Mutation trials on a minibinder for a LysR substrate-binding domain

The target was a LysR substrate-binding domain-containing protein from the Rhizobium/Agrobacterium group.

Target sequence: MPALSEIGLAVEELHEQAATPSDLVRINCDANAAEQVLMPLLTRFMKLQLAMRFEIRSEGRLVDIAEGGFDCGVRATELVPSEMVAIPIGPDQQHIVVASPAYLDDAPPLTSLSDLLLHQCIQLRMASGSIYRWEFQRRGEDVVVATTGNLVVDQSRLLLAAALDGCGLAYVTRWMAADALADGRLRQVLAEWTPPYPGLCLYYPKHRHIGAGMREFLDFLRNAKGVQSAKD

Starting binder: DIYFRILMREQLEEAIENGADKEDILEVFRESMSELAKYNGPDDDEIKKIFEYFADDYPDYFDGDDLEEILEEVFQ

Here is the predicted structure of the unmutated complex.
Amino acid sequence: MPALSEIGLAVEELHEQAATPSDLVRINCDANAAEQVLMPLLTRFMKLQLAMRFEIRSEGRLVDIAEGGFDCGVRATELVPSEMVAIPIGPDQQHIVVASPAYLDDAPPLTSLSDLLLHQCIQLRMASGSIYRWEFQRRGEDVVVATTGNLVVDQSRLLLAAALDGCGLAYVTRWMAADALADGRLRQVLAEWTPPYPGLCLYYPKHRHIGAGMREFLDFLRNAKGVQSAKD
Amino acid sequence: DIYFRILMREQLEEAIENGADKEDILEVFRESMSELAKYNGPDDDEIKKIFEYFADDYPDYFDGDDLEEILEEVFQ
Repeated sequence: MPALSEIGLAVEELHEQAATPSDLVRINCDANAAEQVLMPLLTRFMKLQLAMRFEIRSEGRLVDIAEGGFDCGVRATELVPSEMVAIPIGPDQQHIVVASPAYLDDAPPLTSLSDLLLHQCIQLRMASGSIYRWEFQRRGEDVVVATTGNLVVDQSRLLLAAALDGCGLAYVTRWMAADALADGRLRQVLAEWTPPYPGLCLYYPKHRHIGAGMREFLDFLRNAKGVQSAKD
Repeated sequence: DIYFRILMREQLEEAIENGADKEDILEVFRESMSELAKYNGPDDDEIKKIFEYFADDYPDYFDGDDLEEILEEVFQ
């Protein structure tokens, strides 16, 4: 019966080589990265490849994508193992401090990290029960600040909403604040302490067999980073 | 590295939201340190600093006895 098994394998290989777009691409990606970067790219690609299917799953830990049955993952470039291929897919990441102009106009000066002690810093309560400490970096110096403030929330979107309403300073991703920065509802402060860092990439094993649908997706991603840069 | 701390925190918070206990949280930390150590990741002193950073925010999940056990496993 080896001939029947060989025929079955040959049919599967021919199917993949013919680029039949029945492939399912399974992606490990956290929800924030998916919303920010992956979903816009997938939406554009899926309009070009109507028969391809995608499954995005968010695991709660750093997952070996091969063990999890994933074709690829999304991760910061610095966290990608050297045995993987990495394709940059998003802009540099950044956490920033923001507040409304109305808050800042009446607030004390804010030119150093020690000035945070004089401000209402909107607090984020983590699921652990601890308050998120703000992280800063300047000229290779890392500083962690336990901020204070009268408002505690447990969702990042509430940090943004409170900052928009003038409740104080918020520590959020630039992506989250982007519209409010662009139209002037929020102003960035302490910018020299929150430098950008390398953005997200899609990664997959170097030596894995890659089906035709996955190859088309990867080619799309490689071309799209030039288009994405032009929009900025 | 500020980026690693941010990503690790997101993973720990998601695990806790999903009902992870102490051993689950320590496993997440241990696996992450082991993976990074394979690929030009942190040395003993850097892992200690990272551990202490998370122990401050997650005191119910990390204690000093756990650090020594983690270092032994990561660097075997």

All structures and outcomes here were computed predictions, and none was tested by experiment.

Trial 1 put aspartate in place of both Glu14 and Glu17 of the starting binder. On a quick pass, the predicted binding seemed unchanged. Glu14 had rested on target Gly60, whereas the shorter Asp14 only grazed the target. Position 17 brushed target Ala127 either way. The starting design remained the current lead.

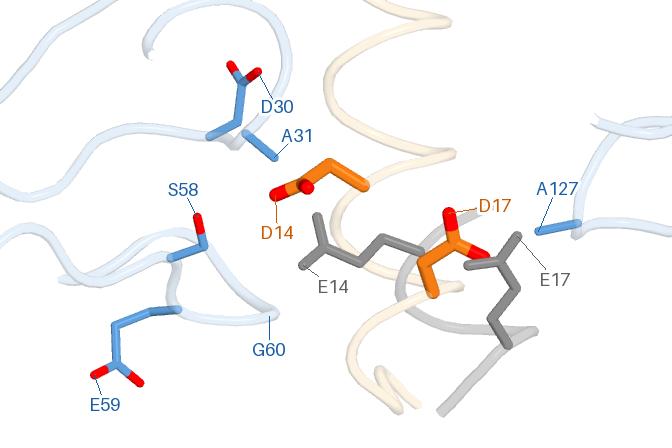
Aspartates at binder positions 14 and 17 near target Gly60 and Ala127, with old side chains gray, new ones orange and target residues blue. Here and below, any dashes link polar atoms that lie close in one sampled model; the text goes by what most predictions agree on, which may be fewer bonds.

Trial 2, with isoleucine in place of Glu31 and alanine in place of Asp57, gave a loss in modelled affinity and was dropped. Glu31 in the second helix had formed a salt bridge with target Arg61. Asp57 in the third had paired with target Arg133 and also contacted Met126 and Ser130. Losing those charge pairs may have been the cost, but the variant had no reliable placement on the target, and neither mutation was isolated.

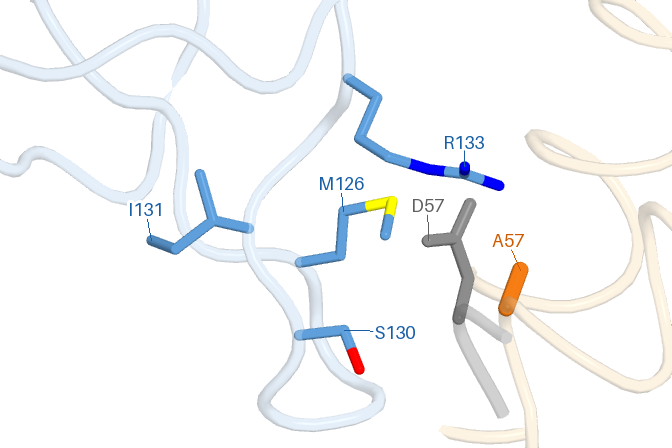
Alanine in place of Asp57, laid onto the earlier pose beside target Met126, Ser130 and Arg133.

In trial 3, tyrosine in place of Phe4 with glutamine in place of Ala15 was predicted to be neutral for binding. Tyr4 lay against target Leu79 as the phenylalanine had, and position 15 stayed at the fringe of the interface. Neither was kept.

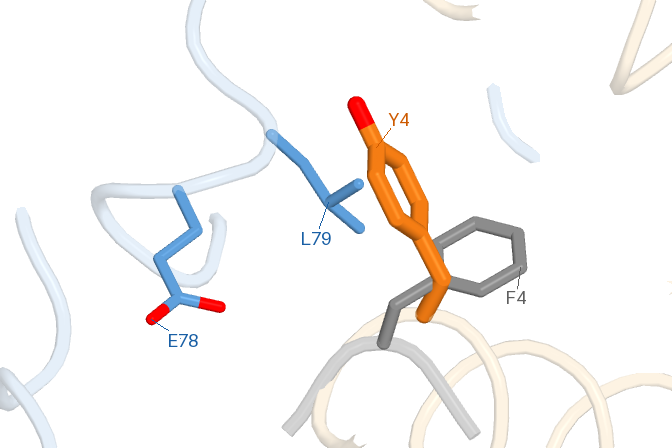
Tyrosine in place of Phe4, beside target Glu78 and Leu79.

The thing to know about trial 4, valine in place of Arg9, was that it weakened the predicted interaction. From the first helix, Arg9 had stretched across target Met126 and Tyr132 and formed a salt bridge with target Glu135. A short, uncharged valine probably could do neither, although its pose was too uncertain to inspect. Arg9 stayed.

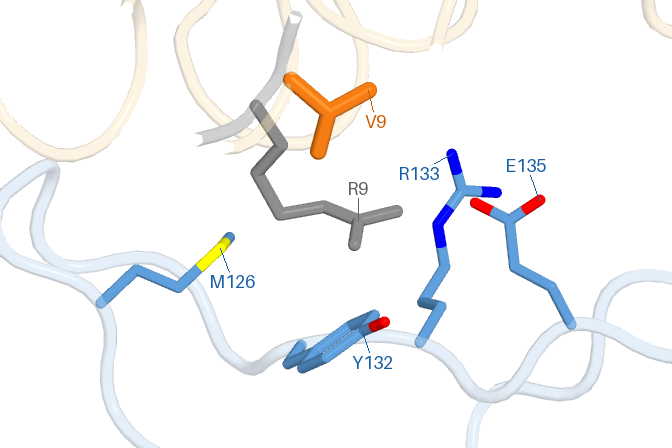
Valine in place of Arg9, laid onto the earlier pose beside target Met126, Tyr132 and Glu135.

The trial 5 variant, with glutamate in place of Gln11 and lysine in place of Tyr39, was predicted to be a far stronger binder than the current lead. Gln11 had sat against target Gly60 and Leu62, while Glu11 met target Leu79 and formed a salt bridge with target Arg75. In the loop after the second helix, Tyr39 had covered target Pro81, Ser82 and Glu83, whereas Lys39 hydrogen-bonded to the backbone of target Val80. The new charge pair was a plausible cause, though the mutations were not separated. Both were carried forward.

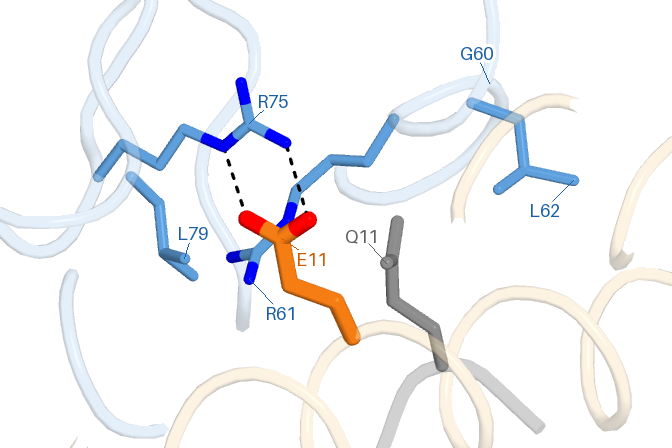
Glutamate in place of Gln11, among target Gly60, Arg61, Leu62, Arg75 and Leu79.

Trial 6 put histidine in place of Asn40, and at first pass it seemed neutral for predicted binding. Neither side chain at this loop position made lasting contact with the target. The current lead stood.

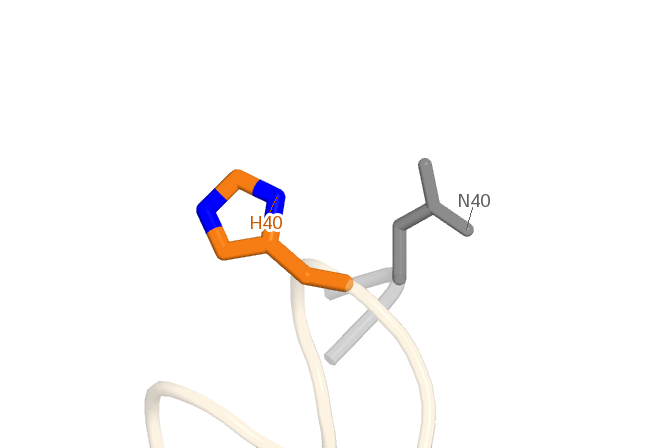
Histidine in place of Asn40, with no target residue close enough to draw.

Trial 7, with asparagine in place of Phe4 and leucine in place of Glu14, showed essentially no change in computed affinity. Asn4 gave up the contact with target Leu79. Leu14 settled on target Asp30 and Gly60, removing both an awkward approach of like charges at Asp30 and a salt bridge with target Arg61. These effects may have cancelled, and neither mutation was kept.

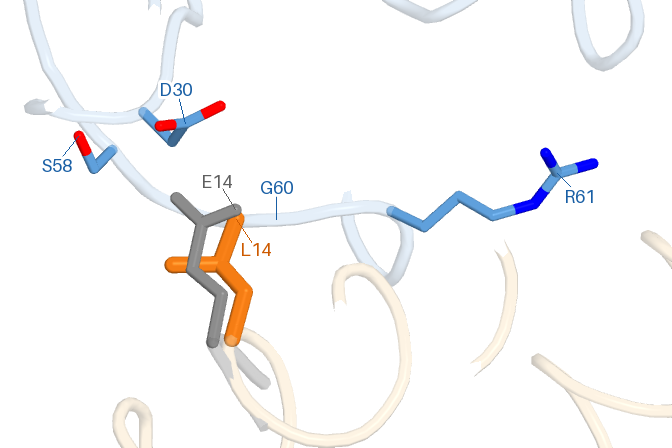
Leucine in place of Glu14, near target Asp30, Gly60 and Arg61.

In trial 8, serine in place of Pro59 was likely beneficial for binding, according to the prediction. Neither residue at this third-helix position touched the target steadily, so direct contacts did not explain the gain. Removing a rigid proline may have let the binder settle differently: Asp1 gained a hydrogen bond to target Gln137, Ile6 reached target Tyr197, and Phe4 moved from target Leu79 to Glu78. This variant became the current lead.

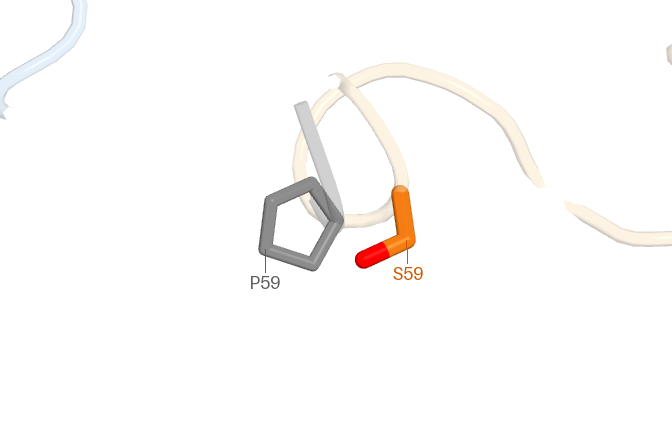
Serine in place of Pro59, with no target residue near enough to show.

Trial 9 combined aspartate in place of Glu11, glutamine in place of Asn18 and methionine in place of Glu31, and left the predicted interaction about where it was. Asp11 lost a salt bridge with target Arg61 but kept the one with Arg75, suggesting that Arg75 was the more important partner. Gln18 stayed with target Ser58 and Gly60, and Met31 rested on target Val63 as Glu31 had. None was adopted.

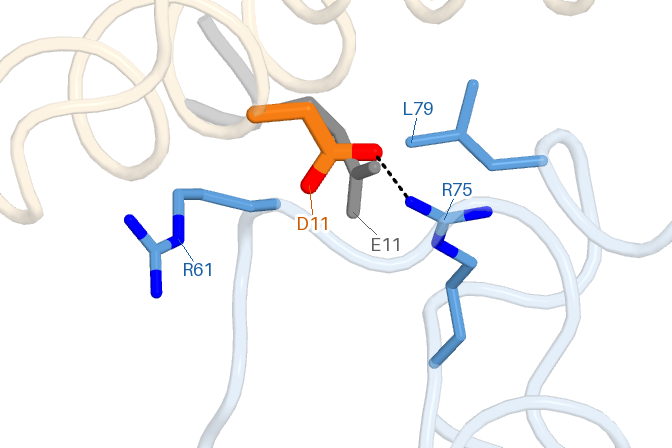
Aspartate in place of Glu11, with target Arg61, Arg75 and Leu79.

The trial 10 variant carried tyrosine in place of Phe4, tyrosine in place of Ala20 and isoleucine in place of Glu35, and was modelled as a stronger binder than the current lead. Tyr4 only skimmed target Glu78. Ala20 had made no steady contact from its loop, but Tyr20 lay on target Gly60 and hydrogen-bonded to the backbone of Gly60 and Arg61. Glu35 had bonded to the backbone of target Ser82 while sitting near the like charge of Glu83; Ile35 instead offered a nonpolar surface to target Leu79 and Pro81. Binder Glu31 and Lys39 also gained salt bridges, with target Arg75 and Glu78 respectively. No single mutation could be credited, and all three were carried forward.

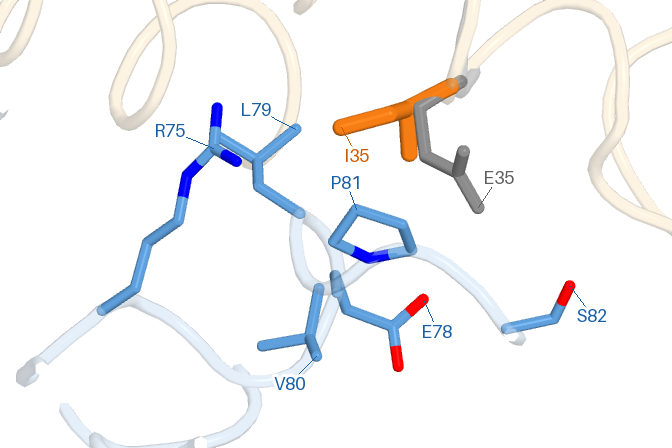
Isoleucine in place of Glu35, beside target Leu79, Val80, Pro81 and Ser82.

A quick look at trial 11, methionine in place of Asp1 and leucine in place of Ile2, suggested no real effect on predicted binding. Met1 lost the hydrogen bond to target Gln137, while Leu2 still covered the target strand from Glu135 to Gln137, trading Asp142 for Pro195. The current lead was retained.

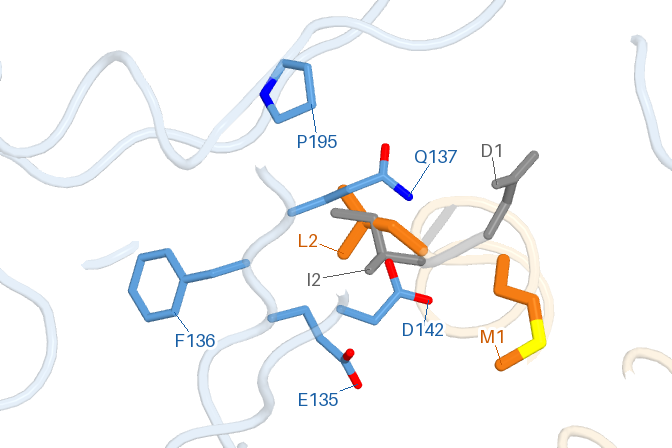
Methionine and leucine in place of Asp1 and Ile2, near target Glu135, Phe136, Gln137, Asp142 and Pro195.

Trial 12, with phenylalanine in place of Ile6 and valine in place of Met8, lost computed affinity and was set aside. Phe6 kept the contacts with target Glu135 and Tyr197 and added His95, while Val8 lost a faint touch on target Leu79. Binder Asp1 and Tyr3 lost contacts with target Gln137 and Glu78. The bulky ring may have nudged the helix, or the branched valine may have suited it poorly; the contacts did not settle this.

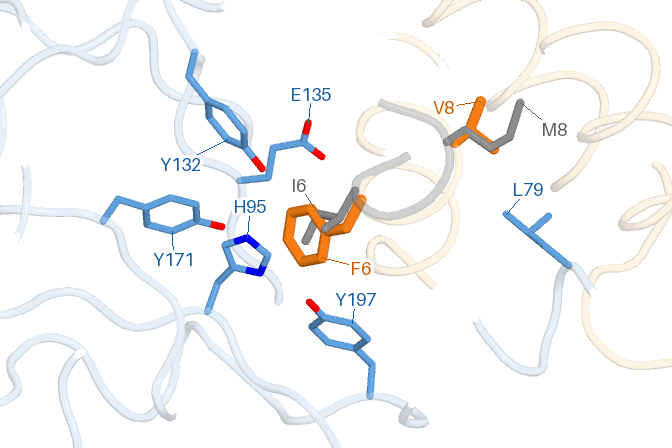
Phenylalanine and valine in place of Ile6 and Met8, near target Leu79, His95, Glu135 and Tyr197.

In trial 13, glycine in place of Tyr3, with histidine in place of both Asn40 and Tyr53, was expected to be neutral for binding. Gly3 gave up most of the packing against target Glu78, Tyr197 and Pro198. His53 lost the hydrogen bond to target Glu135 and hardly reached Arg133, and His40 again stayed clear. Both tyrosines thus appeared less important than their contacts implied. The current lead was unchanged.

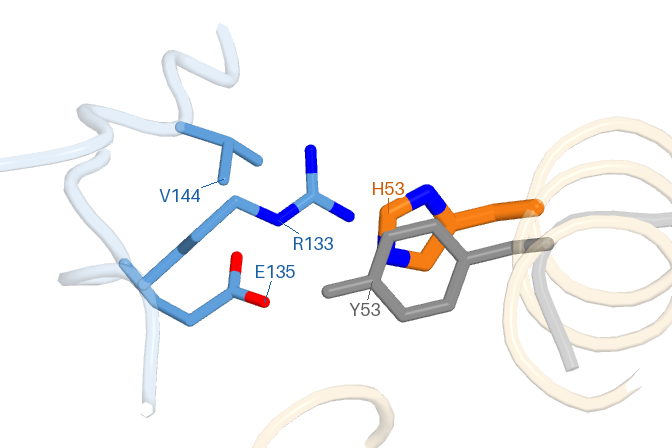
Histidine in place of Tyr53, near target Arg133, Glu135 and Val144.

The main point about trial 14, with glycine in place of Arg9, arginine in place of Ile16 and aspartate in place of Glu17, was that it greatly weakened the predicted interaction. Gly9 no longer reached target Met126 or Tyr132. Arg16 kept target Ala127 but exchanged Ser128 for a hydrogen bond to the backbone of Asp154, and Asp17 remained marginal. Given trial 4, losing Arg9 probably contributed, and glycine may also have loosened the helix. The variant was discarded.

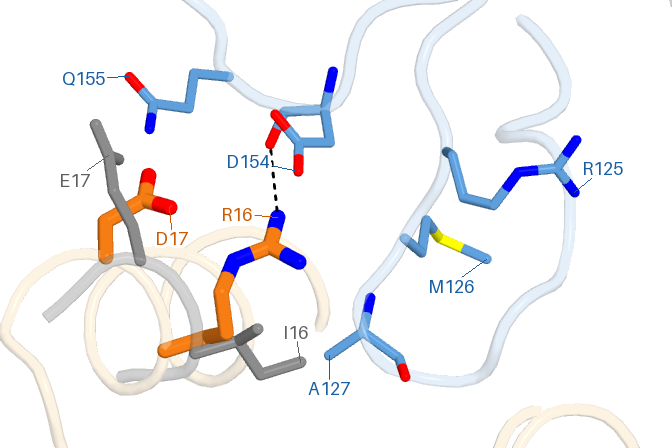
Arginine and aspartate in place of Ile16 and Glu17, with the old binder laid onto the new pose near target Ala127, Asp154 and Gln155.

The trial 15 variant, with aspartate in place of Tyr3, glycine in place of Arg5 and arginine in place of Glu31, was a far weaker binder in the prediction and was not kept. Asp3 brought a negative charge up to target Glu78, Gly5 lost salt bridges with target Glu135 and Asp142, and Arg31 lost those with target Arg61 and Arg75. Since glycine at position 3 and methionine at 31 had been tolerated, mismatched charges or the missing Arg5 seemed the likelier causes.

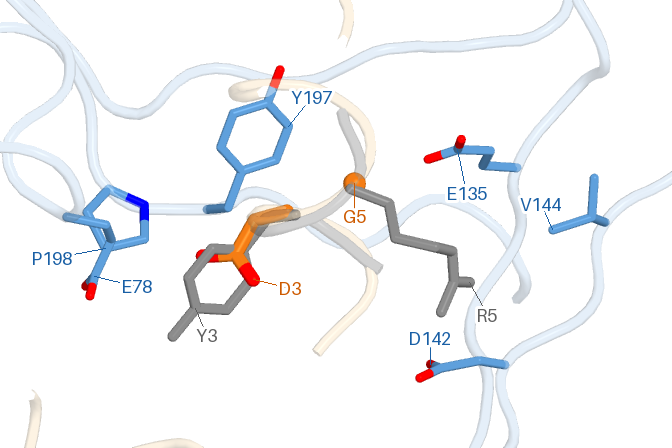
Aspartate and glycine in place of Tyr3 and Arg5, near target Glu78, Glu135, Asp142 and Tyr197.

Trial 16 put aspartate in place of Glu31, which seemed to make little difference to predicted binding. The shorter acid let go of target Arg61 but still paired with Arg75 and touched Val63. It was not adopted.

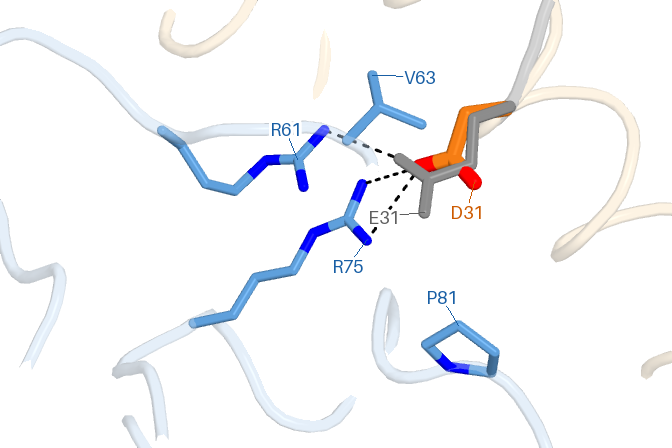
Aspartate in place of Glu31, with target Arg61, Val63 and Arg75.

The best design overall came from trial 10 and carried Tyr4, Glu11, Tyr20, Ile35, Lys39 and Ser59. It was predicted to bind far better than the starting design, with a confidently modelled interface.

Final binder: DIYYRILMREELEEAIENGYDKEDILEVFRESMSILAKKNGPDDDEIKKIFEYFADDYSDYFDGDDLEEILEEVFQ

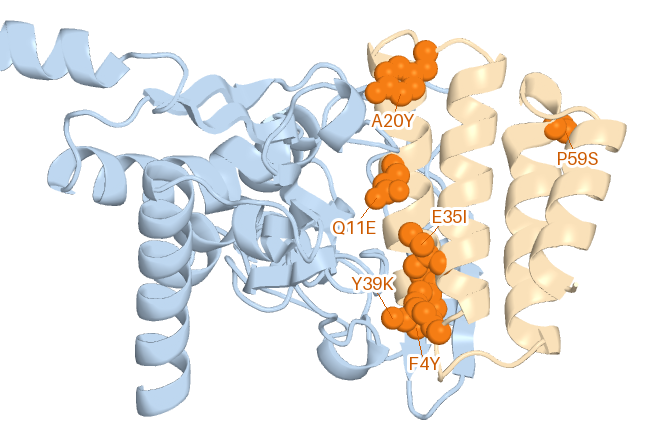
The final complex, with the target pale blue, the binder pale orange and the side chains that differ from the start as orange spheres.

For this target, the predictions favored a first helix that matched the charges along its path. The clearest single case was binder Arg9, whose long side chain lay across target Met126 and Tyr132. With less direct evidence, they favored Arg5 facing target Glu135 and Asp142, and an acid of either length at binder position 11 facing target Arg75. Acids at binder positions 31 and 57 paired with target Arg75 and Arg133, though position 31 also accepted methionine.

Around these, the favored design placed nonpolar Ile6, Leu7 and Ile35 against target Tyr197, Leu79 and Pro81, with Glu13 and Ile16 on the target's Ala127–Ser128 loop. Tyr20 on the target's Gly60 loop and Lys39 by target Glu78 each arrived in an improving combination, and serine was preferred to proline at binder position 59. Binder positions 1, 2, 4, 14, 40 and 53 tolerated the changes tried.

The predictions argued against a small residue at binder position 9. More tentatively, because these came in combinations, they argued against stripping the charge from positions 5 or 57, a bulky ring at 6, an acid at 3 beside target Glu78, and a positive charge at 31 beside the target's arginines.